# Varying a nanobody against the endoribonuclease YoeB

The target is the endoribonuclease YoeB from Cyanobacteriota: MSKNKKQNSTSEDKQPSFPQVPGFSSQFKSDLQWWFKNDKKRAEKILDLVTEVMRNPFQGIGKPEPLKYMEGNIWSRRIDLEHRLIYRISATQIDFLACRFHYDNL

The starting nanobody, numbered sequentially along its chain, is: EVQLVESGGGLVQPGGSLRLSCAASGFTFSRYVMSWVRQAPGKGLEWIGRINVRGSTKYNPSLKSLVTISRDNSKNTLYLQMNSLRAEDTATYYCARGRELDIPDLGLTVFFFEYWGQGTTVTVSS

Co-folded model of the target and the binder:
């Protein structure tokens, strides 16, 4: 069971101490491969978002927002109206978890 | 505008049952996945479950035996039936329209709730 935090748990004032090591989940890599096959400009935008996250995980393009309903300091940025870049921030690294919605409700 | 209005909360004894309702307006209700979420006093938000457009449900495993979600598309209404209530089920219960994304490699489901009701409070007390 996952728990959500109700308030902002991280601050945008941590600029020089931001984590510098990226991690990429299997899901994220599979999503990105799909984007390169289906919409290369969107794949390039996702890489721009990843770069921006590594520079500052709390600010920048894509309307970064914490997912208050989730434990683990999980954030999102907008890729487009539908899809999101999902990442998790720890003290030492940022894990990129997914970058494509997979609908299972149809 | 999208509106979600929860009702049916109140005081109930331990072991009791309660059915919550959520009246939806401002969108084509039958075309959206709907969720219930709760927040106990002083705690974070906890996802309860969702019902998709075909009526298929998915529940938080820790609550699965206690809750049933249903919908009546002719009345634009989402329901939460709760049974065998315990003091720890005291919370504000919210109806939400949103999306979910599974990340199976991590055993993780990410939820996005785009619209919320104002909630209805359930108090389980003897």
């Amino acid at each position: 069971m996952s728990k959500n935090k109700k308030q902002n748990s991280t601050s945008e004032d941590k600029q020089p101490s931001f984590p510098q090591v990226p991690g990429f989940s299997s899901q994220f890599k599979s999503d990105l491969q799909w984007w390169f096959k289906n919409d290369k400009k969107r794949a390039e935008k996702i890489l721009d978002l990843v770069t921006e996250v590594m520079r500052n995980p709390f600010q920048g393009i894509g309307k970064p927002e914490p997912l208050k309903y989730m434990e683990g300091n999980i954030w999102s940025r907008r890729i487009d109206l539908e899809h999101r870049l999902i990442y998790r921030i720890s003290a030492t690294q940022i894990d990129f978890l997914a970058c494509r919605f997979h609908y299972d409700n149809l | 505008e999208v509106q979600l209005v929860e009702s049916g909360g109140g005081l109930v004894q331990p072991g009791g049952s309660l059915r919550l309702s959520c009246a939806a307006s401002g969108f084509t209700f039958s075309r959206y996945v709907m969720s219930w979420v709760r927040q106990a006093p002083g705690k974070g938000l906890e996802w309860i479950g969702r019902i998709n457009v075909r009526g298929s449900t998915k529940y938080n495993p820790s609550l699965k035996s206690l809750v049933t979600i249903s919908r009546d598309n002719s009345k634009n209404t989402l329901y939460l039936q709760m049974n065998s209530l315990r003091a720890e089920d005291t919370a504000t219960y919210y109806c939400a329209r949103g999306r979910e994304l599974d990340i199976p490699d991590l055993g993780l489901t990410v939820f996005f709730f785009e619209y919320w009701g104002q909630g209805t409070t359930v108090t389980v007390s003897s």

All structures and binding outcomes here come from computed models of the complex, not from measurements.

## Candidate 1: position 99

We begin with glycine in place of Arg99, in the binder's CDR3 loop. The arginine touches target Phe101, hydrogen-bonds to Tyr103 and the Glu82 backbone, and lies near the target's Arg84.

The glycine variant is predicted to leave the binder about as able to bind, so the starting design remains our reference, the best so far. Gly99 has no lasting contact, but the pose shifts, bringing binder Val33, Asn52 and Val53 against the target's C-terminal tail. These gains, and relief from a like-charge pairing, may offset the losses.

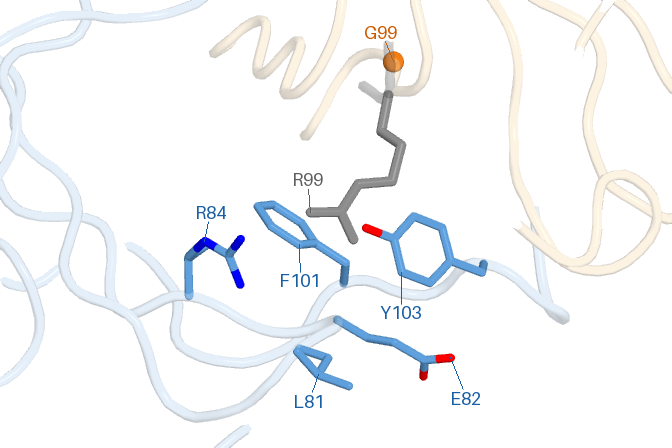
Glycine (orange) in place of Arg99 (gray), with target residues including Glu82, Arg84, Phe101 and Tyr103 in blue. Only one of the repeated predictions is pictured each time, with dashes for its possible hydrogen bonds; only those that persist from model to model count as bonds in the text.

## Candidate 2: position 101

Next comes isoleucine in place of Leu101, a CDR3 residue resting on target Ala98 and Phe101.

Carrying it, the nanobody is predicted to be a stronger binder and becomes the reference. Ile101 keeps both partners while the pose shifts: binder Asp105, Leu108 and Val110 gain target Ser25, Leu97 and Ile74, respectively. The differently branched side chain may seat the loop better.

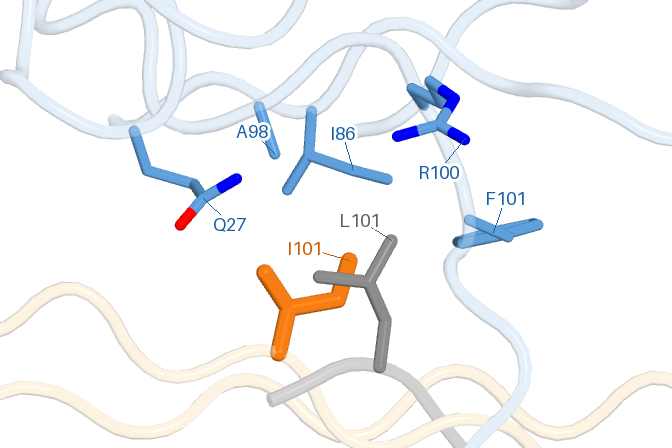
Isoleucine in place of Leu101, beside target Ala98 and Phe101.

## Candidate 3: positions 99 and 103

This candidate puts alanine in place of Arg99 and leucine in place of Ile103, both in CDR3. Arg99 now forms a salt bridge with target Glu82 and touches Phe101, while Ile103 meets target Gln27 and Leu97.

With both mutations, the modelled binder grips worse. Ala99 has no stable partner, and although Leu103 keeps its neighbours, binder Leu108 leaves target Ile74 and Leu97. This comparison alone cannot assign the cost to either mutation.

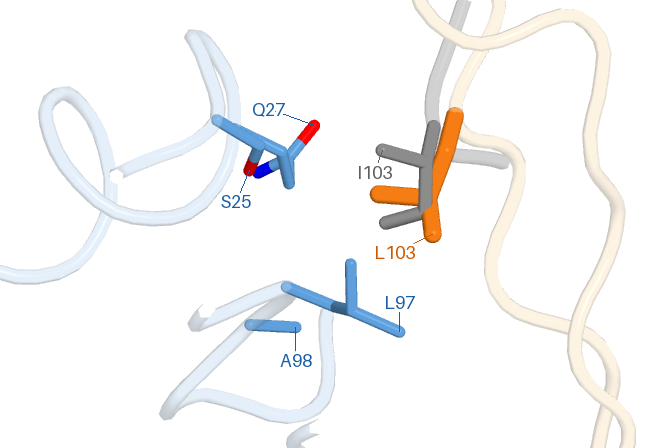
Leucine in place of Ile103, near target Gln27 and Leu97.

## Candidate 4: position 111

Here CDR3 takes leucine in place of Phe111, which leans on target Met70 and hydrogen-bonds through its backbone to Tyr69.

The variant is expected to leave binding much the same, and Phe111 stays. Leucine preserves both interactions, suggesting that an aromatic ring is optional here.

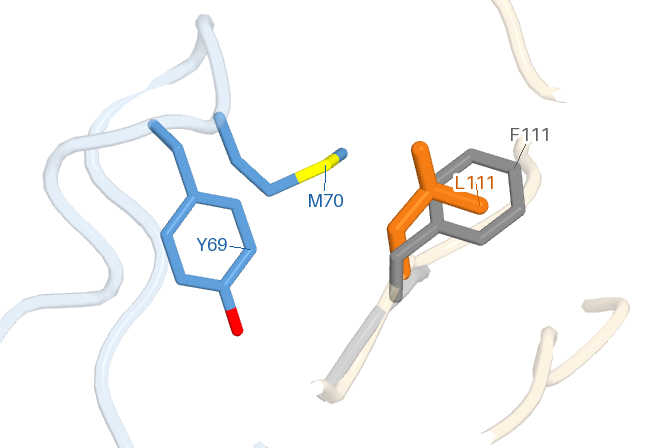
Leucine in place of Phe111, with target Tyr69 and Met70.

## Candidate 5: position 103

Leucine in place of Ile103 now appears alone, at the contact with target Gln27 and Leu97.

Carrying it, the nanobody is predicted to bind more weakly than the reference. Leu103 keeps those partners, but binder Asp105 loses target Ser25 and its hydrogen bond to the Ser26 backbone, and binder Leu108 loses Leu97. Leucine's shape may unsettle the surrounding loop, which could also account for candidate 3.

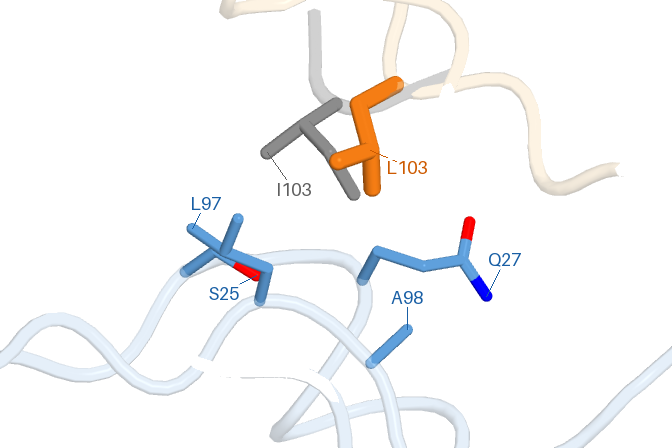
Leucine in place of Ile103, among target Ser25, Gln27, Leu97 and Ala98.

## Candidate 6: position 106

The mutation is serine in place of the binder's Leu106, a CDR3 residue that only grazes target Ser25, Arg88 and Leu97.

With serine, the predicted grip is far worse. Ser106 still brushes Arg88 and Leu97, but binder Ile103, Asp105 and Leu108 lose target Gln27, Ser25 and Leu97, respectively. Despite its light contact, leucine's nonpolar bulk may support this whole stretch of loop.

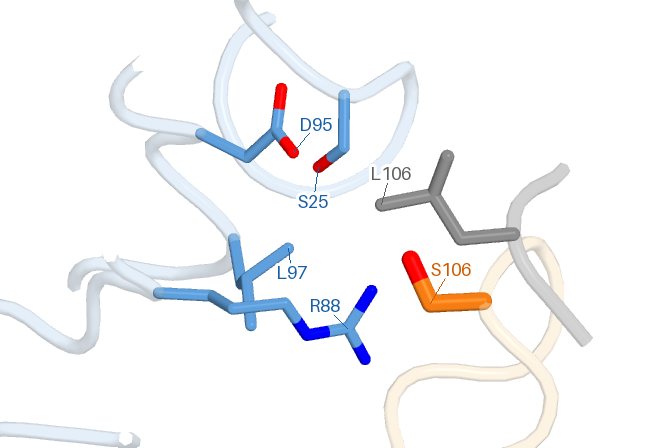
Serine in place of binder Leu106, facing target Ser25, Arg88, Asp95 and Leu97.

## Candidate 7: position 99

This time we have phenylalanine in place of Arg99, which pairs with target Glu82 and touches Phe101.

The variant is predicted to leave the nanobody better able to bind, and it becomes the reference. Phe99 gives up the salt bridge and nestles against target Phe101, Tyr103 and Leu106. Binder Arg50 also reaches that terminal leucine, and binder Asn52 hydrogen-bonds to its backbone. This largely nonpolar patch probably suits a hydrophobic side chain better than a charged one.

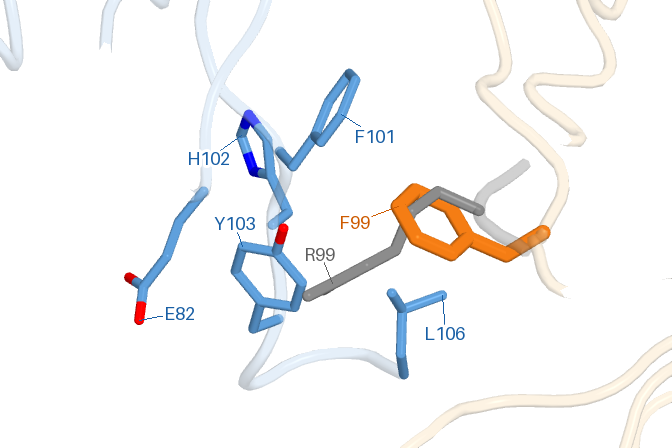
Phenylalanine in place of Arg99, with target Glu82, Phe101, Tyr103 and Leu106.

## Candidate 8: position 100

Next door in CDR3 is isoleucine in place of Glu100, which makes only glancing contact with target Leu106.

Carrying isoleucine, the nanobody is expected to be a weaker binder than the reference. Ile100 finds no lasting partner, and binder Arg50 loses target Leu106. Other CDR3 residues gain contacts, however, so the contacts do not clearly explain the decline.

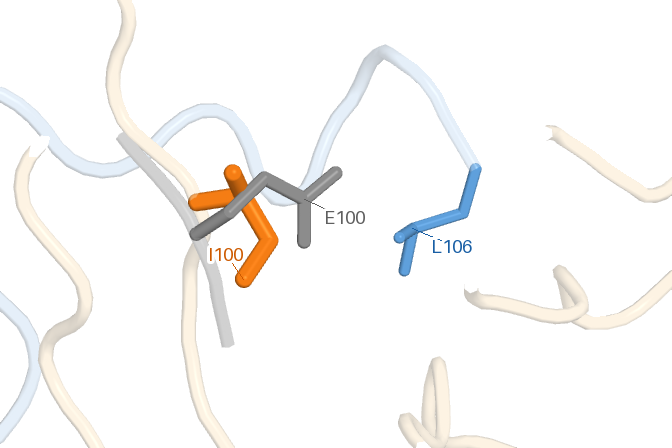
Isoleucine in place of Glu100, near target Leu106.

## Candidate 9: position 50

In CDR2, this candidate has asparagine in place of Arg50, which lies against target Leu106.

With asparagine, the modelled binder holds the target less well. The shorter side chain makes no sustained contact, although binder Leu108 regains target Ile74. Arginine's long reach may help secure the target's tail.

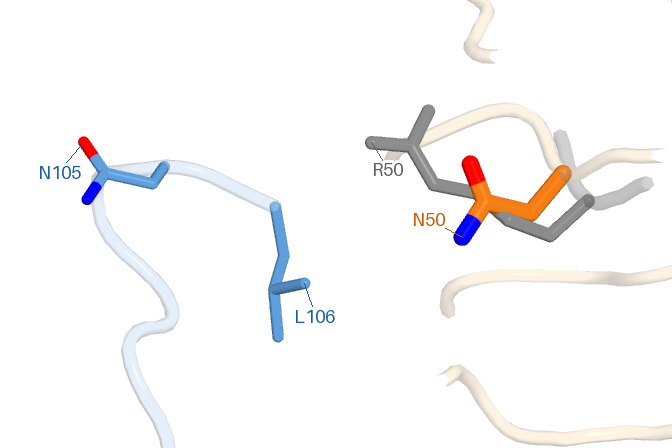
Asparagine in place of Arg50, beside target Asn105 and Leu106.

## Candidate 10: positions 103 and 106

Two binder mutations come together: leucine in place of Ile103 and aspartate in place of Leu106. The first site touches target Gln27 and Leu97, and the second skims Ser25, Arg88 and Leu97.

The pair is predicted to leave the nanobody far less able to bind. Leu103 keeps its partners, Asp106 only brushes Ser25, and binder Asp105 lets go of target Ser25 and Ser26. Leu103 was already unfavorable alone, and the larger drop here fits the idea that binder position 106 tolerates polar residues poorly, though aspartate is not tested separately.

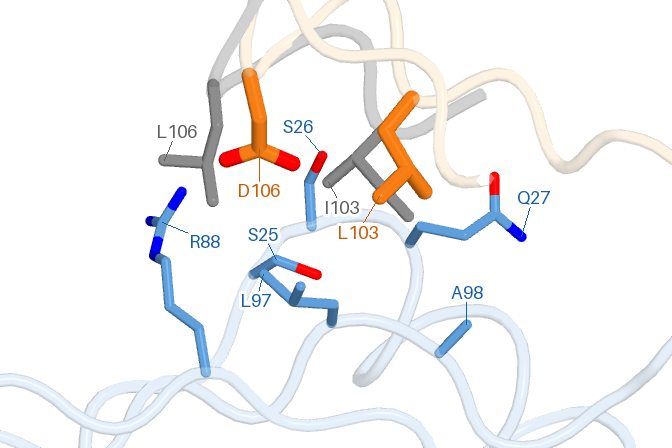
Leucine in place of Ile103 and aspartate in place of binder Leu106, with target Ser25, Ser26, Gln27 and Leu97.

## Candidate 11: position 111

Now comes valine in place of Phe111, whose partner in the current reference is target Met70.

Carrying valine, the nanobody is computed to be a weaker binder. Val111 makes a backbone hydrogen bond to target Tyr69 but misses Met70, and binder Arg50, Asn52 and Phe99 lose interactions with target Leu106. Since leucine was tolerated, the position likely needs enough length to reach the methionine.

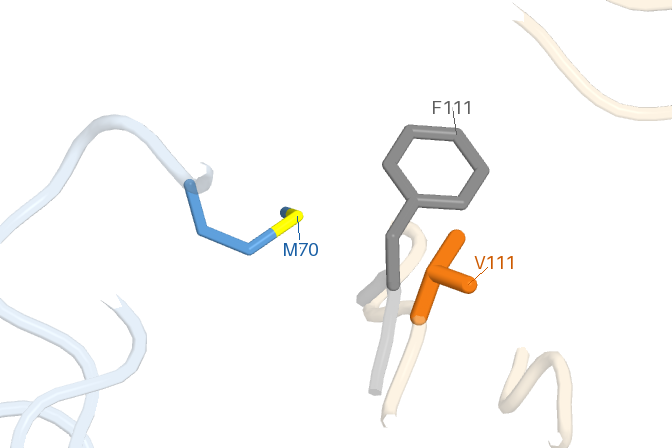
Valine in place of Phe111, next to target Met70.

## Candidate 12: positions 111 and 112

This candidate combines valine in place of Phe111 with serine in place of Phe112. The first ring touches target Met70, and its CDR3 neighbour sits against target Leu67, Arg84 and Phe101.

With both, the predicted grip is far worse, and the complex is too uncertain for its contacts to be read. Removing adjacent rings probably strips away a central nonpolar surface, but serine's own share is unknown.

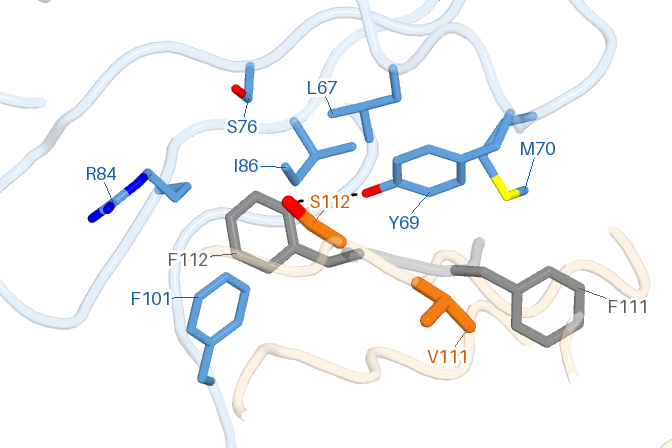
Valine in place of Phe111 and serine in place of Phe112, with target Leu67, Met70, Arg84 and Phe101.

## Candidate 13: position 103

Here the binder has phenylalanine in place of Ile103, against target Gln27 and Leu97.

The variant is expected to be about as able to bind, so Ile103 stays. The ring keeps both partners and adds target Ala98, while binder Asp105 loses Ser25 and Ser26. The extra packing may make up for that loss, a compensation leucine did not offer.

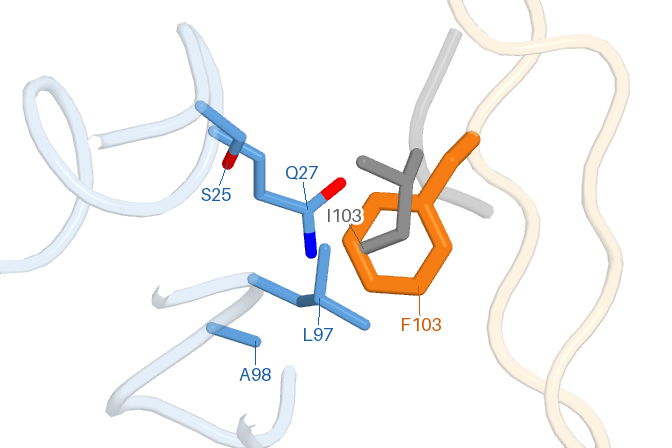
Phenylalanine in place of Ile103, beside target Gln27, Leu97 and Ala98.

## Candidate 14: positions 112 and 113

CDR3 now receives tyrosine in place of Phe112 and leucine in place of Phe113. Phe112 touches target Leu67, Arg84 and Phe101, whereas Phe113 has no persistent contact in the reference.

Carrying both, the nanobody is predicted to bind more strongly and becomes the reference. Tyr112 keeps the ring's partners, adds target Ser76 and hydrogen-bonds to Arg84. Leu113 rests on target Tyr69 and bonds to it through its backbone. A hydroxyl-bearing ring plausibly suits this partly polar site, but either mutation could supply the gain.

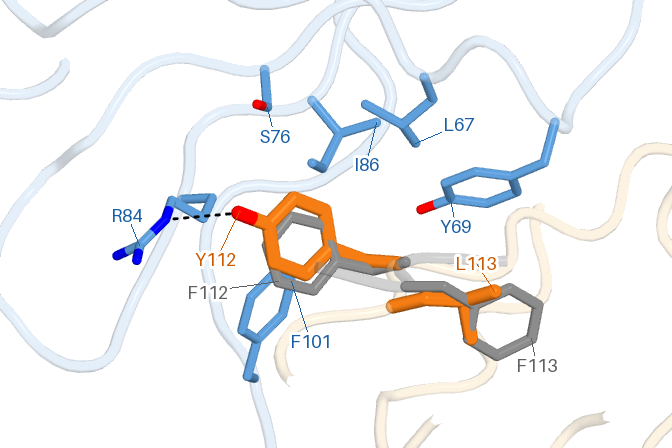
Tyrosine in place of Phe112 and leucine in place of Phe113, with target Leu67, Tyr69, Ser76, Arg84 and Phe101.

## Candidate 15: position 53

Back in CDR2, we have isoleucine in place of Val53, which does not consistently touch the target.

With isoleucine, the modelled grip is about the same, and the reference stands. Ile53 reaches target Leu106, but this peripheral contact seems to add little.

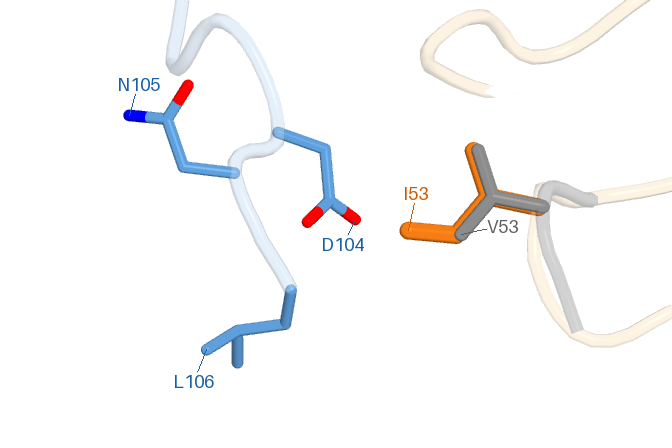
Isoleucine in place of Val53, near target Asp104, Asn105 and Leu106.

## Candidate 16: positions 108 and 110

This CDR3 pair is phenylalanine in place of Leu108 and tyrosine in place of Val110. Both original residues touch target Ile74, and Leu108 also meets Leu97.

The variant is predicted to leave the nanobody far less able to bind. Tyr110 spreads over target Leu67, Met70 and Ile74, while Phe108 merely grazes Arg88. Binder Ile101 and Leu106 also lose target Ala98 and Asp95, respectively. Together the rings may be too bulky for this surface, though neither is tested alone.

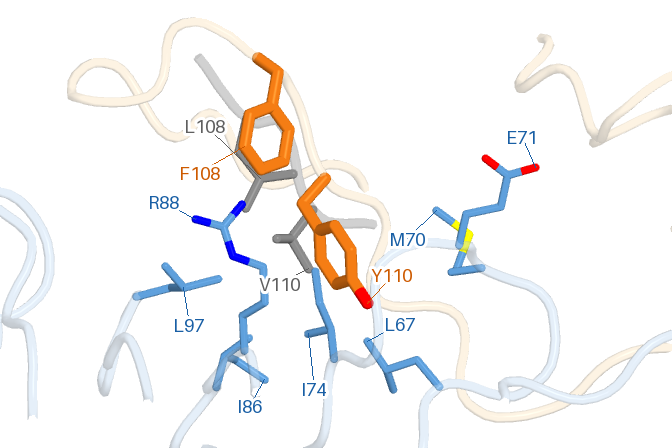
Phenylalanine in place of Leu108 and tyrosine in place of Val110, with target Met70, Ile74, Arg88 and Leu97.

## Candidate 17: position 99

Next is leucine in place of Phe99, which now contacts target Phe101 and Tyr103.

Carrying leucine, the nanobody is expected to bind much like the reference, which keeps Phe99. Leu99 retains both partners and reaches target Leu106, suggesting that hydrophobic bulk matters more here than aromaticity.

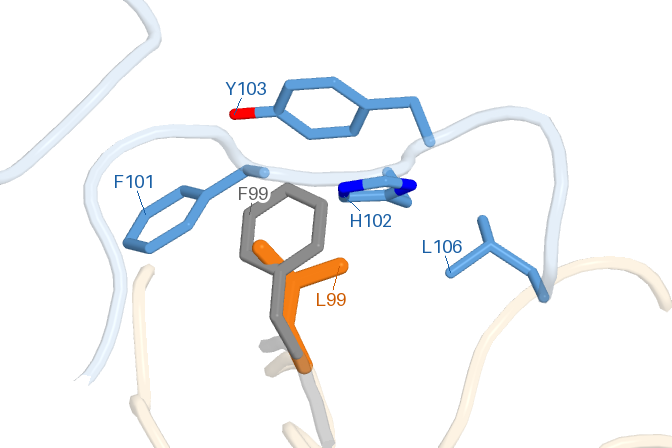
Leucine in place of Phe99, among target Phe101, Tyr103 and Leu106.

## Candidate 18: position 31

In CDR1, the mutation is asparagine in place of Arg31, which touches target Leu106.

With asparagine, the predicted grip is about the same, and Arg31 stays. Asn31 has no regular contact with the target, so this particular touch on the tail appears dispensable.

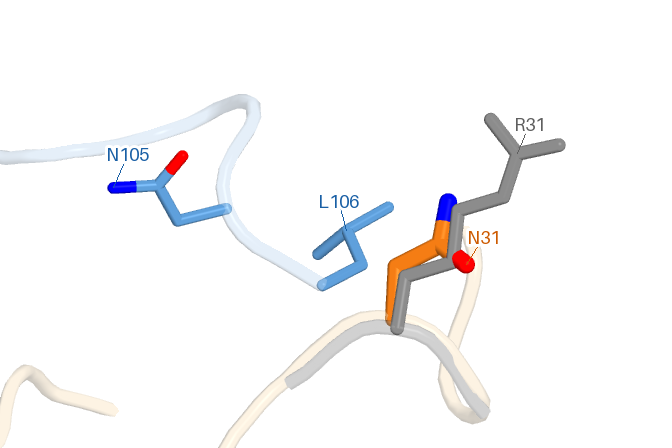
Asparagine in place of Arg31, near target Asn105 and Leu106.

## The overall best design

Candidate 14 is the best of the series, with predicted binding far better than the start's. It carries phenylalanine in place of Arg99, isoleucine in place of Leu101, tyrosine in place of Phe112 and leucine in place of Phe113.

Its sequence is: EVQLVESGGGLVQPGGSLRLSCAASGFTFSRYVMSWVRQAPGKGLEWIGRINVRGSTKYNPSLKSLVTISRDNSKNTLYLQMNSLRAEDTATYYCARGFEIDIPDLGLTVFYLEYWGQGTTVTVSS

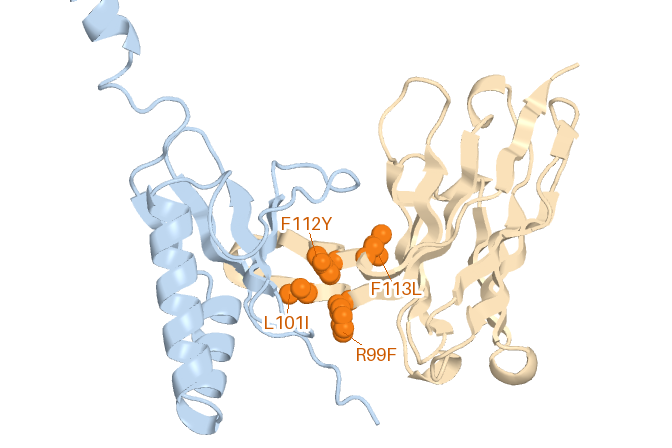
The final complex, with the target pale blue, the binder pale orange and side chains that differ from the start as orange spheres.

## What YoeB wants from a binder

The predictions favor an interface carried by a largely hydrophobic CDR3. Binder position 99 does best with phenylalanine or leucine against target Phe101 and Tyr103. Isoleucine is preferred to leucine at binder positions 101 and 103, with phenylalanine also tolerated at 103. Binder Leu106 is worth keeping despite its modest contact, as is the aliphatic pair of Leu108 and Val110 over target Ile74.

Further along, the models favor a long nonpolar side chain at 111 to reach target Met70, and the combination of Tyr112 and Leu113, which brings packing and hydrogen bonds to target Arg84 and Tyr69. The binder's framework residues Leu45 and Trp116 also meet Tyr69, while its Asp105 hydrogen-bonds to target Ser26, though none of these is varied.

In the binder, the predictions argue most strongly against a small polar residue at 106, shrinking 111 and 112 together, and placing rings at both 108 and 110. They also disfavor asparagine at 50 and isoleucine at 100. Extra contact alone is no guarantee of better predicted binding, so judge each side chain by how the rest of the loop sits around it.